Interviewer: The target is the divalent-cation tolerance protein CutA from Thermoplasmata: MGHIIVLCTGSEGEATRIAKTLVEEHFVACANVIDAESFFWWNGHVQEEKEKLLIMKTREDVWDNLRDRIKELHSYELPEIIAVPVKYGLEDYLRWIEDMVGEKWKS

The starting nanobody, numbered sequentially, is: EVQLVESGGGLVQPGGSLRLSCAASGGTLSTFSIGWFRQAPGKEREFVAAIKPRDGVTAYADSVKGRFTISADNSKNTAYLQMNSLKPEDTAVYYCAKQYFKAPDDWGQGTLVTVSS

Designer: All structures and binding effects here are computed estimates, untested by experiment.

Interviewer: What does swapping K to R at position 52, in the nanobody's CDR2, do?

Designer: Predicted affinity rises, making this the working design. K52 hydrogen-bonds to the target backbone at K71 and H74. Arginine trades contact with target S75 and E77 for another backbone bond, to E72, probably helped by its extra hydrogen-bond donors.

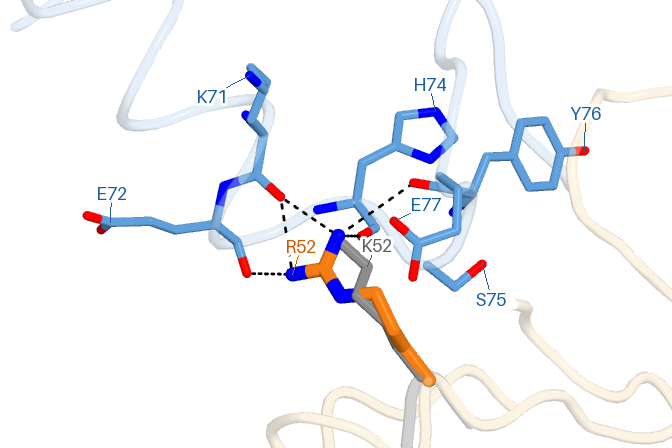
K to R at position 52 near target K71, E72 and H74, with the old side chain gray, the new orange and target residues blue. Only one of the repeated predictions is pictured each time, with dashes for its possible hydrogen bonds; the description keeps to bonds found in a majority of the models.

Interviewer: And Y to I at position 100, in CDR3?

Designer: That is a predicted loss, so Y100 stays. Isoleucine retains the backbone bonds to target E77 and L78 and still touches W42, but no longer rests against E77 and L78. The longer aromatic side chain seems to cover this surface better.

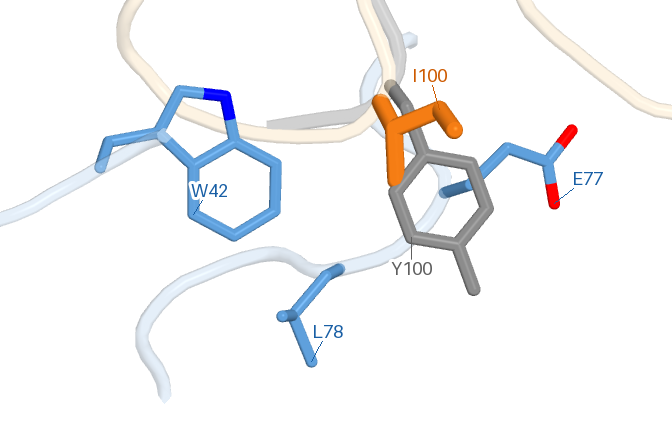
Y to I at position 100, with target W42, E77 and L78.

Interviewer: What about A to S at position 59 with K to Q at position 102?

Designer: Predicted affinity falls sharply, and no reliable complex emerges. In the working design, A59 lies against target E14, while K102 forms salt bridges with target E51 and E80. Removing that positive charge is a plausible cause, though neither swap is isolated.

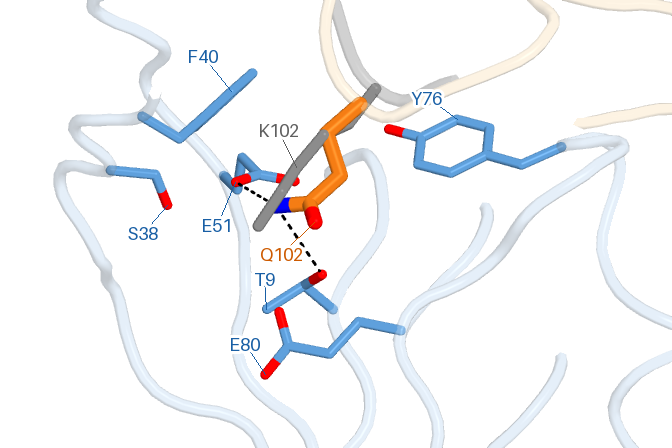
K to Q at position 102, with target E51 and E80.

Interviewer: S to G at position 30, plus A to P at position 59?

Designer: A large predicted loss, with no dependable binding mode. S30, in CDR1, has no lasting target contact. Proline might distort the CDR2 backbone beside target E14, but glycine could also loosen CDR1.

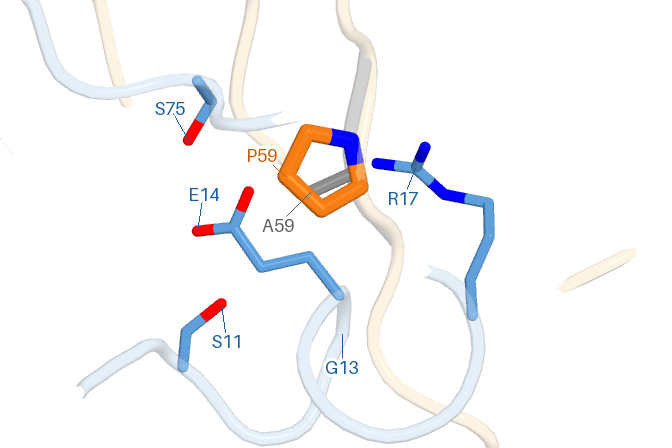
A to P at position 59, overlaid on the earlier pose near target G13 and E14.

Interviewer: How does R to S at position 52 fare with Y to F at position 100?

Designer: The pair is expected to reduce affinity greatly, and the mutant's placement is uncertain. Serine is probably too short for R52's bonds to the target backbone. Phenylalanine keeps the ring but drops the hydroxyl, whose separate importance is unknown.

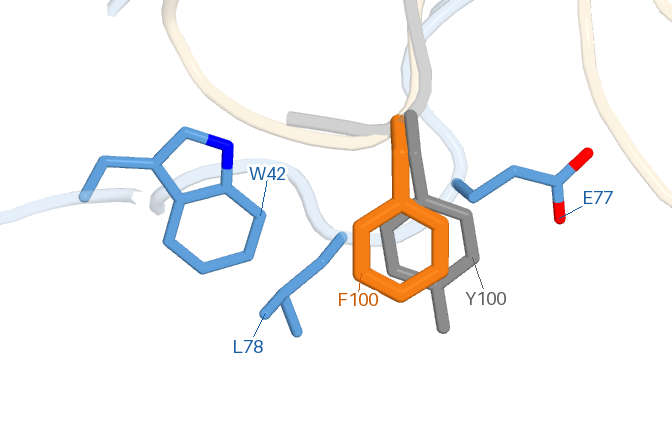
Y to F at position 100, beside target W42, E77 and L78.

Interviewer: Take F to R at position 32, Y to F at position 100, A to L at position 103 and D to Y at position 105.

Designer: Predicted affinity is far lower, without a convincing pose. A103 nestles against target F40, W42 and Q47, where leucine may not fit. Tyrosine may also disrupt D105's hydrogen bonds to target W42 and N43. No single swap can be blamed.

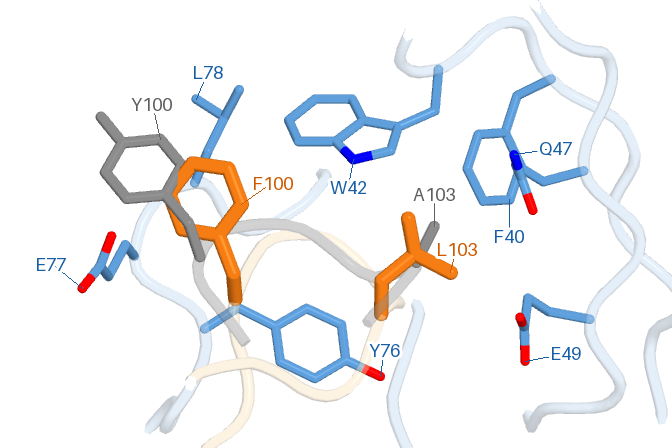
Y to F at position 100 and A to L at position 103, near target F40, W42 and L78.

Interviewer: D to N at position 55, with Q to R at position 99?

Designer: Together they bring a predicted gain and enter the working design. R99 keeps glutamine's contact with target Y76 and adds a hydrogen bond to S11, while N55 only brushes target E72. R52 loses its E72 bond and takes over from the nanobody's R54 in pairing with target E77. Both swaps make the nanobody more positive, which may suit this glutamate-rich surface.

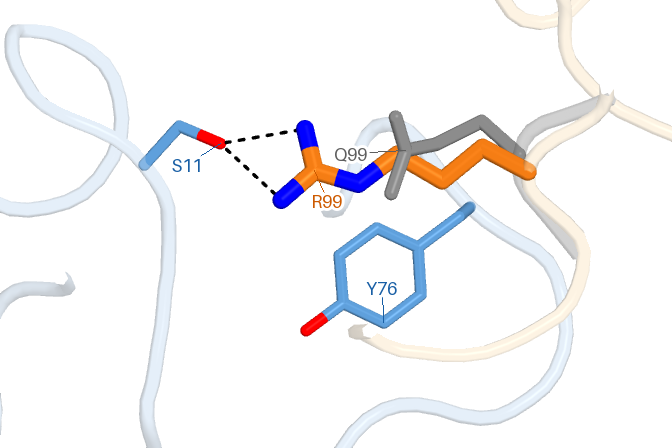
Q to R at position 99, with target S11 and Y76.

Interviewer: Next is F to R at position 32, S to Q at position 33, R to I at position 99 and D to Y at position 105.

Designer: Predicted affinity drops steeply, and the model finds no trustworthy arrangement. S33 bonds to the target's S75 backbone, where glutamine may be too bulky. Isoleucine cannot reproduce R99's bond to target S11, and D105's bonds are also at risk.

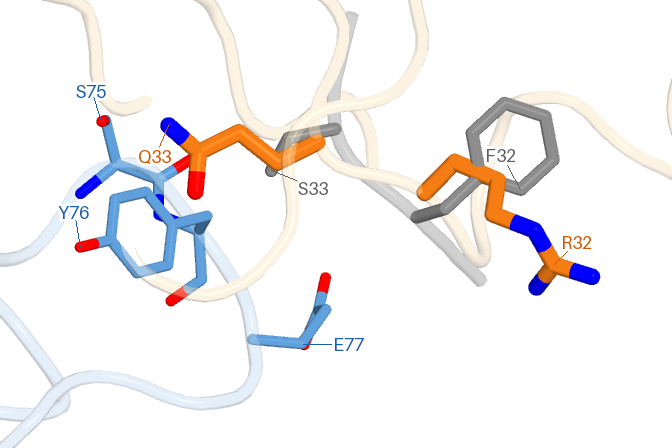
F to R at position 32 and S to Q at position 33, overlaid on the earlier pose near target S75, Y76 and E77.

Interviewer: And R to K at position 54, V to T at position 57, R to M at position 99 and F to M at position 101?

Designer: That mutant is predicted to be strongly deleterious, with its pose unresolved. The methionines remove R99's hydrogen-bonding group and the F101 ring that sits against target F40, W42 and L78. Either could matter, as could the CDR2 swaps near target S75 and E77.

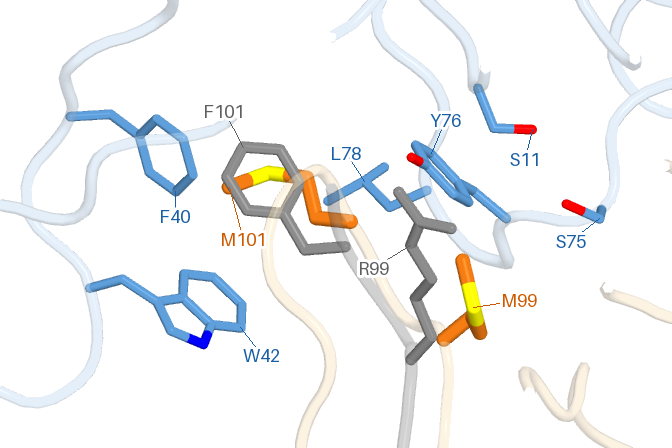
R to M at position 99 and F to M at position 101, near target S11, F40 and W42.

Interviewer: What of L to F at position 29, F to W at position 32, P to L at position 53 and K to R at position 102?

Designer: Predicted affinity is higher, and all four carry forward. R102 preserves the salt bridges to target E51 and E80, while hydrogen-bonding to S38 instead of T9. The nanobody's R54 regains its salt bridge with target E77. The other new residues make no stable target contact but might reshape the loops, so the credit stays with the group.

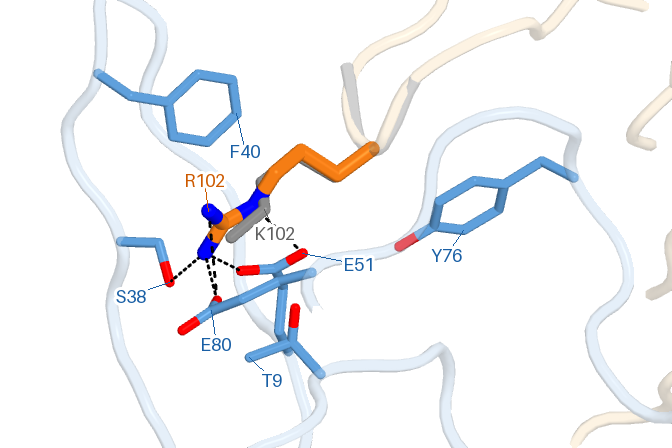
K to R at position 102, with target T9, S38, E51 and E80.

Interviewer: T to L at position 31, alongside F to Y at position 101?

Designer: The result is a large predicted loss. Position 31 still just grazes target E77, and Y101 keeps the contacts with F40, W42 and L78. The nanobody's S33 slips off target Y76, but the contacts explain little. A hydroxyl may be unwelcome in that hydrophobic patch.

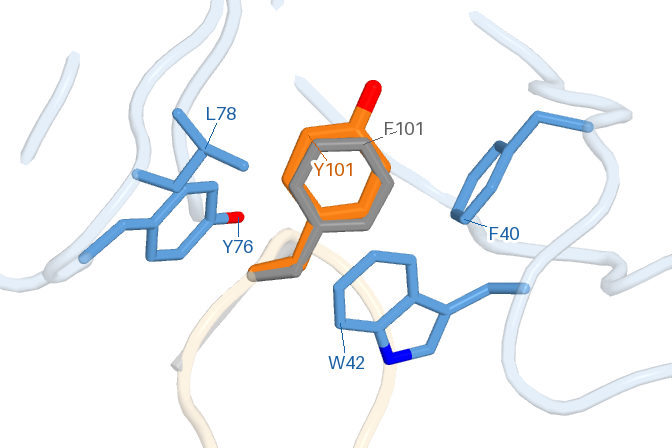
F to Y at position 101, against target F40, W42 and L78.

Interviewer: Consider T to Y at position 31, A to P at position 59, R to Q at position 99 and F to L at position 101.

Designer: Predicted affinity is much lower, and no credible complex forms in the model. Proline again replaces the alanine beside target E14, position 99 reverts to the residue that lacked the S11 bond, and position 101 loses its ring. Their separate effects are unknown.

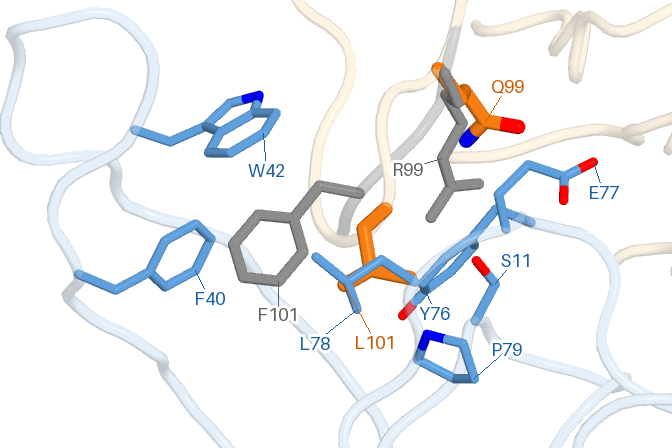
R to Q at position 99 and F to L at position 101, overlaid on the earlier pose near target S11, F40 and W42.

Interviewer: R to K at position 52, with Y to D at position 100?

Designer: This is expected to reduce affinity. Lysine keeps the bonds to the target backbone but loses the E77 salt bridge. D100 keeps its own backbone bonds yet gives up packing against target W42 and L78, and puts a negative charge beside E77. Both swaps plausibly contribute.

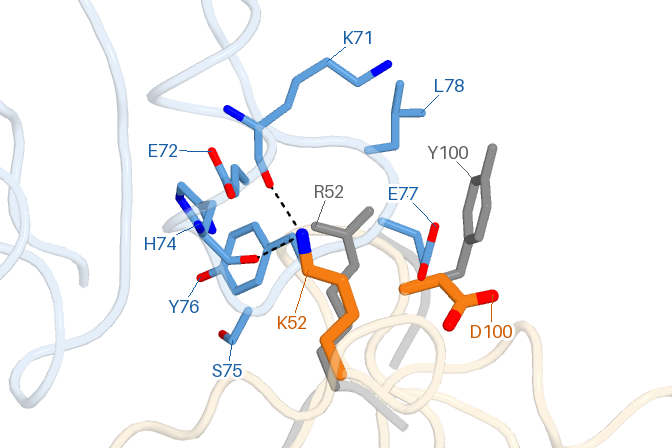
R to K at position 52 and Y to D at position 100, near target H74, E77 and L78.

Interviewer: How about F to Y at position 101 and R to K at position 102?

Designer: Predicted affinity falls. Y101 touches the same target residues, and K102 keeps both salt bridges while moving its hydrogen bond from target S38 back to T9. The contacts offer no clear cause, though both mutants carrying Y101 fare worse.

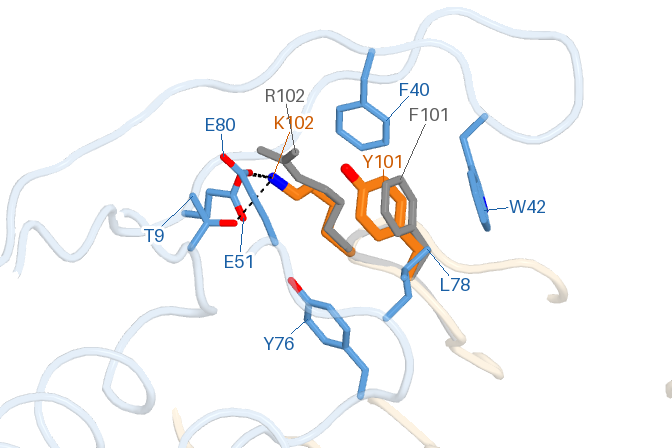
F to Y at position 101 and R to K at position 102, near target F40, W42 and E51.

Interviewer: Now W to F at position 32, R to K at position 52, R to F at position 99 and R to K at position 102.

Designer: That combination is predicted to be highly deleterious. F99 still meets target Y76 but cannot hydrogen-bond to S11, and K52 lacks the E77 salt bridge. The nanobody's framework residues F47 and D62 also lose contacts with target S11 and E12, suggesting a wider loosening.

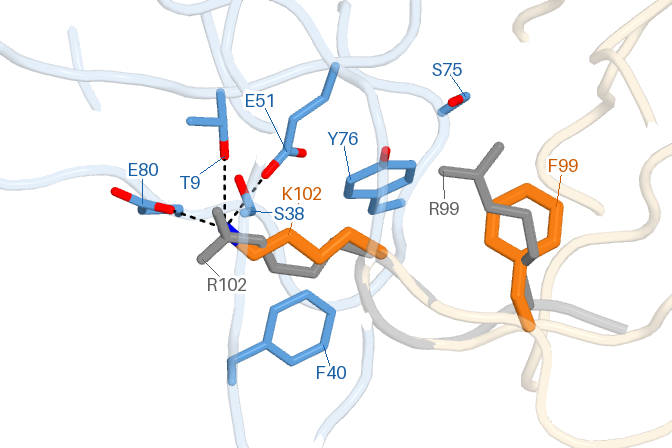
R to F at position 99 and R to K at position 102, near target Y76, E51 and E80.

Interviewer: S to D at position 33, A to R at position 50, T to I at position 58 and A to Y at position 59?

Designer: A heavy predicted loss, with no settled docking position. Small residues near target S75 and E14 give way to charged or bulky ones, so crowding is plausible. T58's backbone bond to target R17 might suffer too.

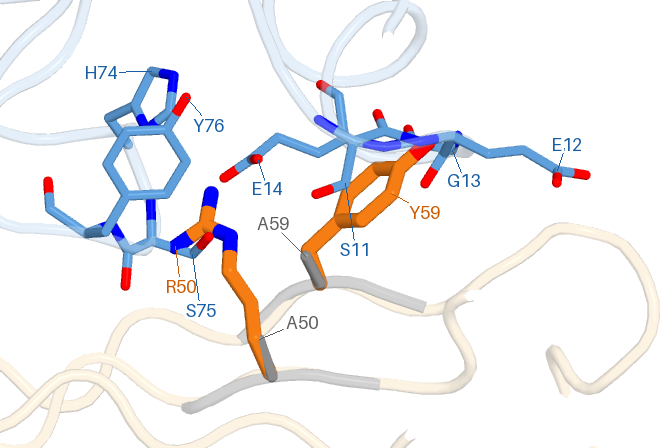
A to R at position 50 and A to Y at position 59, overlaid on the earlier pose near target E14 and S75.

Interviewer: And F to M at position 101 alone?

Designer: Predicted affinity falls a long way. Methionine still touches target W42 and L78 but misses F40, and neighboring Y100 loses its contact with W42. The rigid phenyl ring apparently fills this patch better than a flexible chain.

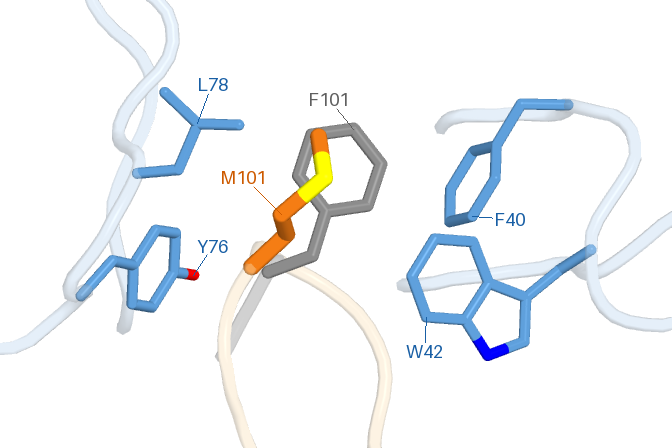
F to M at position 101, with target F40, W42 and L78.

Interviewer: Which design comes out best overall?

Designer: The working design, with F29, W32, R52, L53, N55, R99 and R102. Its modeled interface is confident, and its predicted affinity is far higher than the start's: EVQLVESGGGLVQPGGSLRLSCAASGGTFSTWSIGWFRQAPGKEREFVAAIRLRNGVTAYADSVKGRFTISADNSKNTAYLQMNSLKPEDTAVYYCAKRYFRAPDDWGQGTLVTVSS

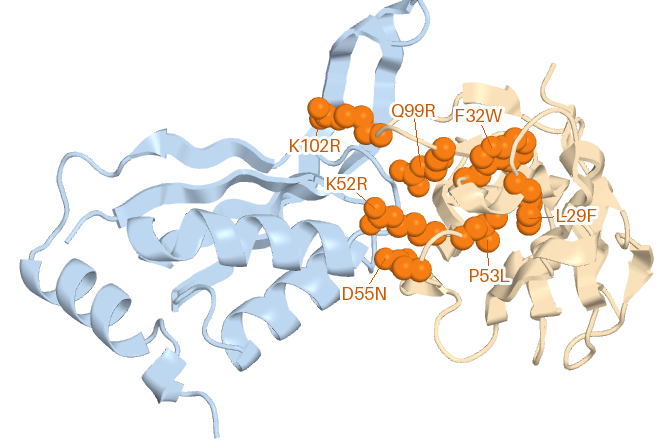
The final complex, with the target pale blue, the nanobody pale orange and side chains that differ from the start as orange spheres.

Interviewer: What does this target want from a binder?

Designer: The predictions favor an aromatic CDR3 flanked by positive charge. F101 covers target F40, W42 and L78, while Y100 adds packing and backbone bonds to E77 and L78. Arginine is favored at position 52, for the target's K71 and H74 backbone and E77. The best design also has it at position 99, for target S11 and Y76, and at position 102, for E51 and E80, though those gains come from combined swaps.

The predictions argue against replacing the rings at positions 100 and 101. More tentatively, they favor keeping positions 33, 59 and 103 small and retaining D105 for target W42 and N43, while avoiding proline at position 59, tyrosine at position 101 and loss of charge at position 102.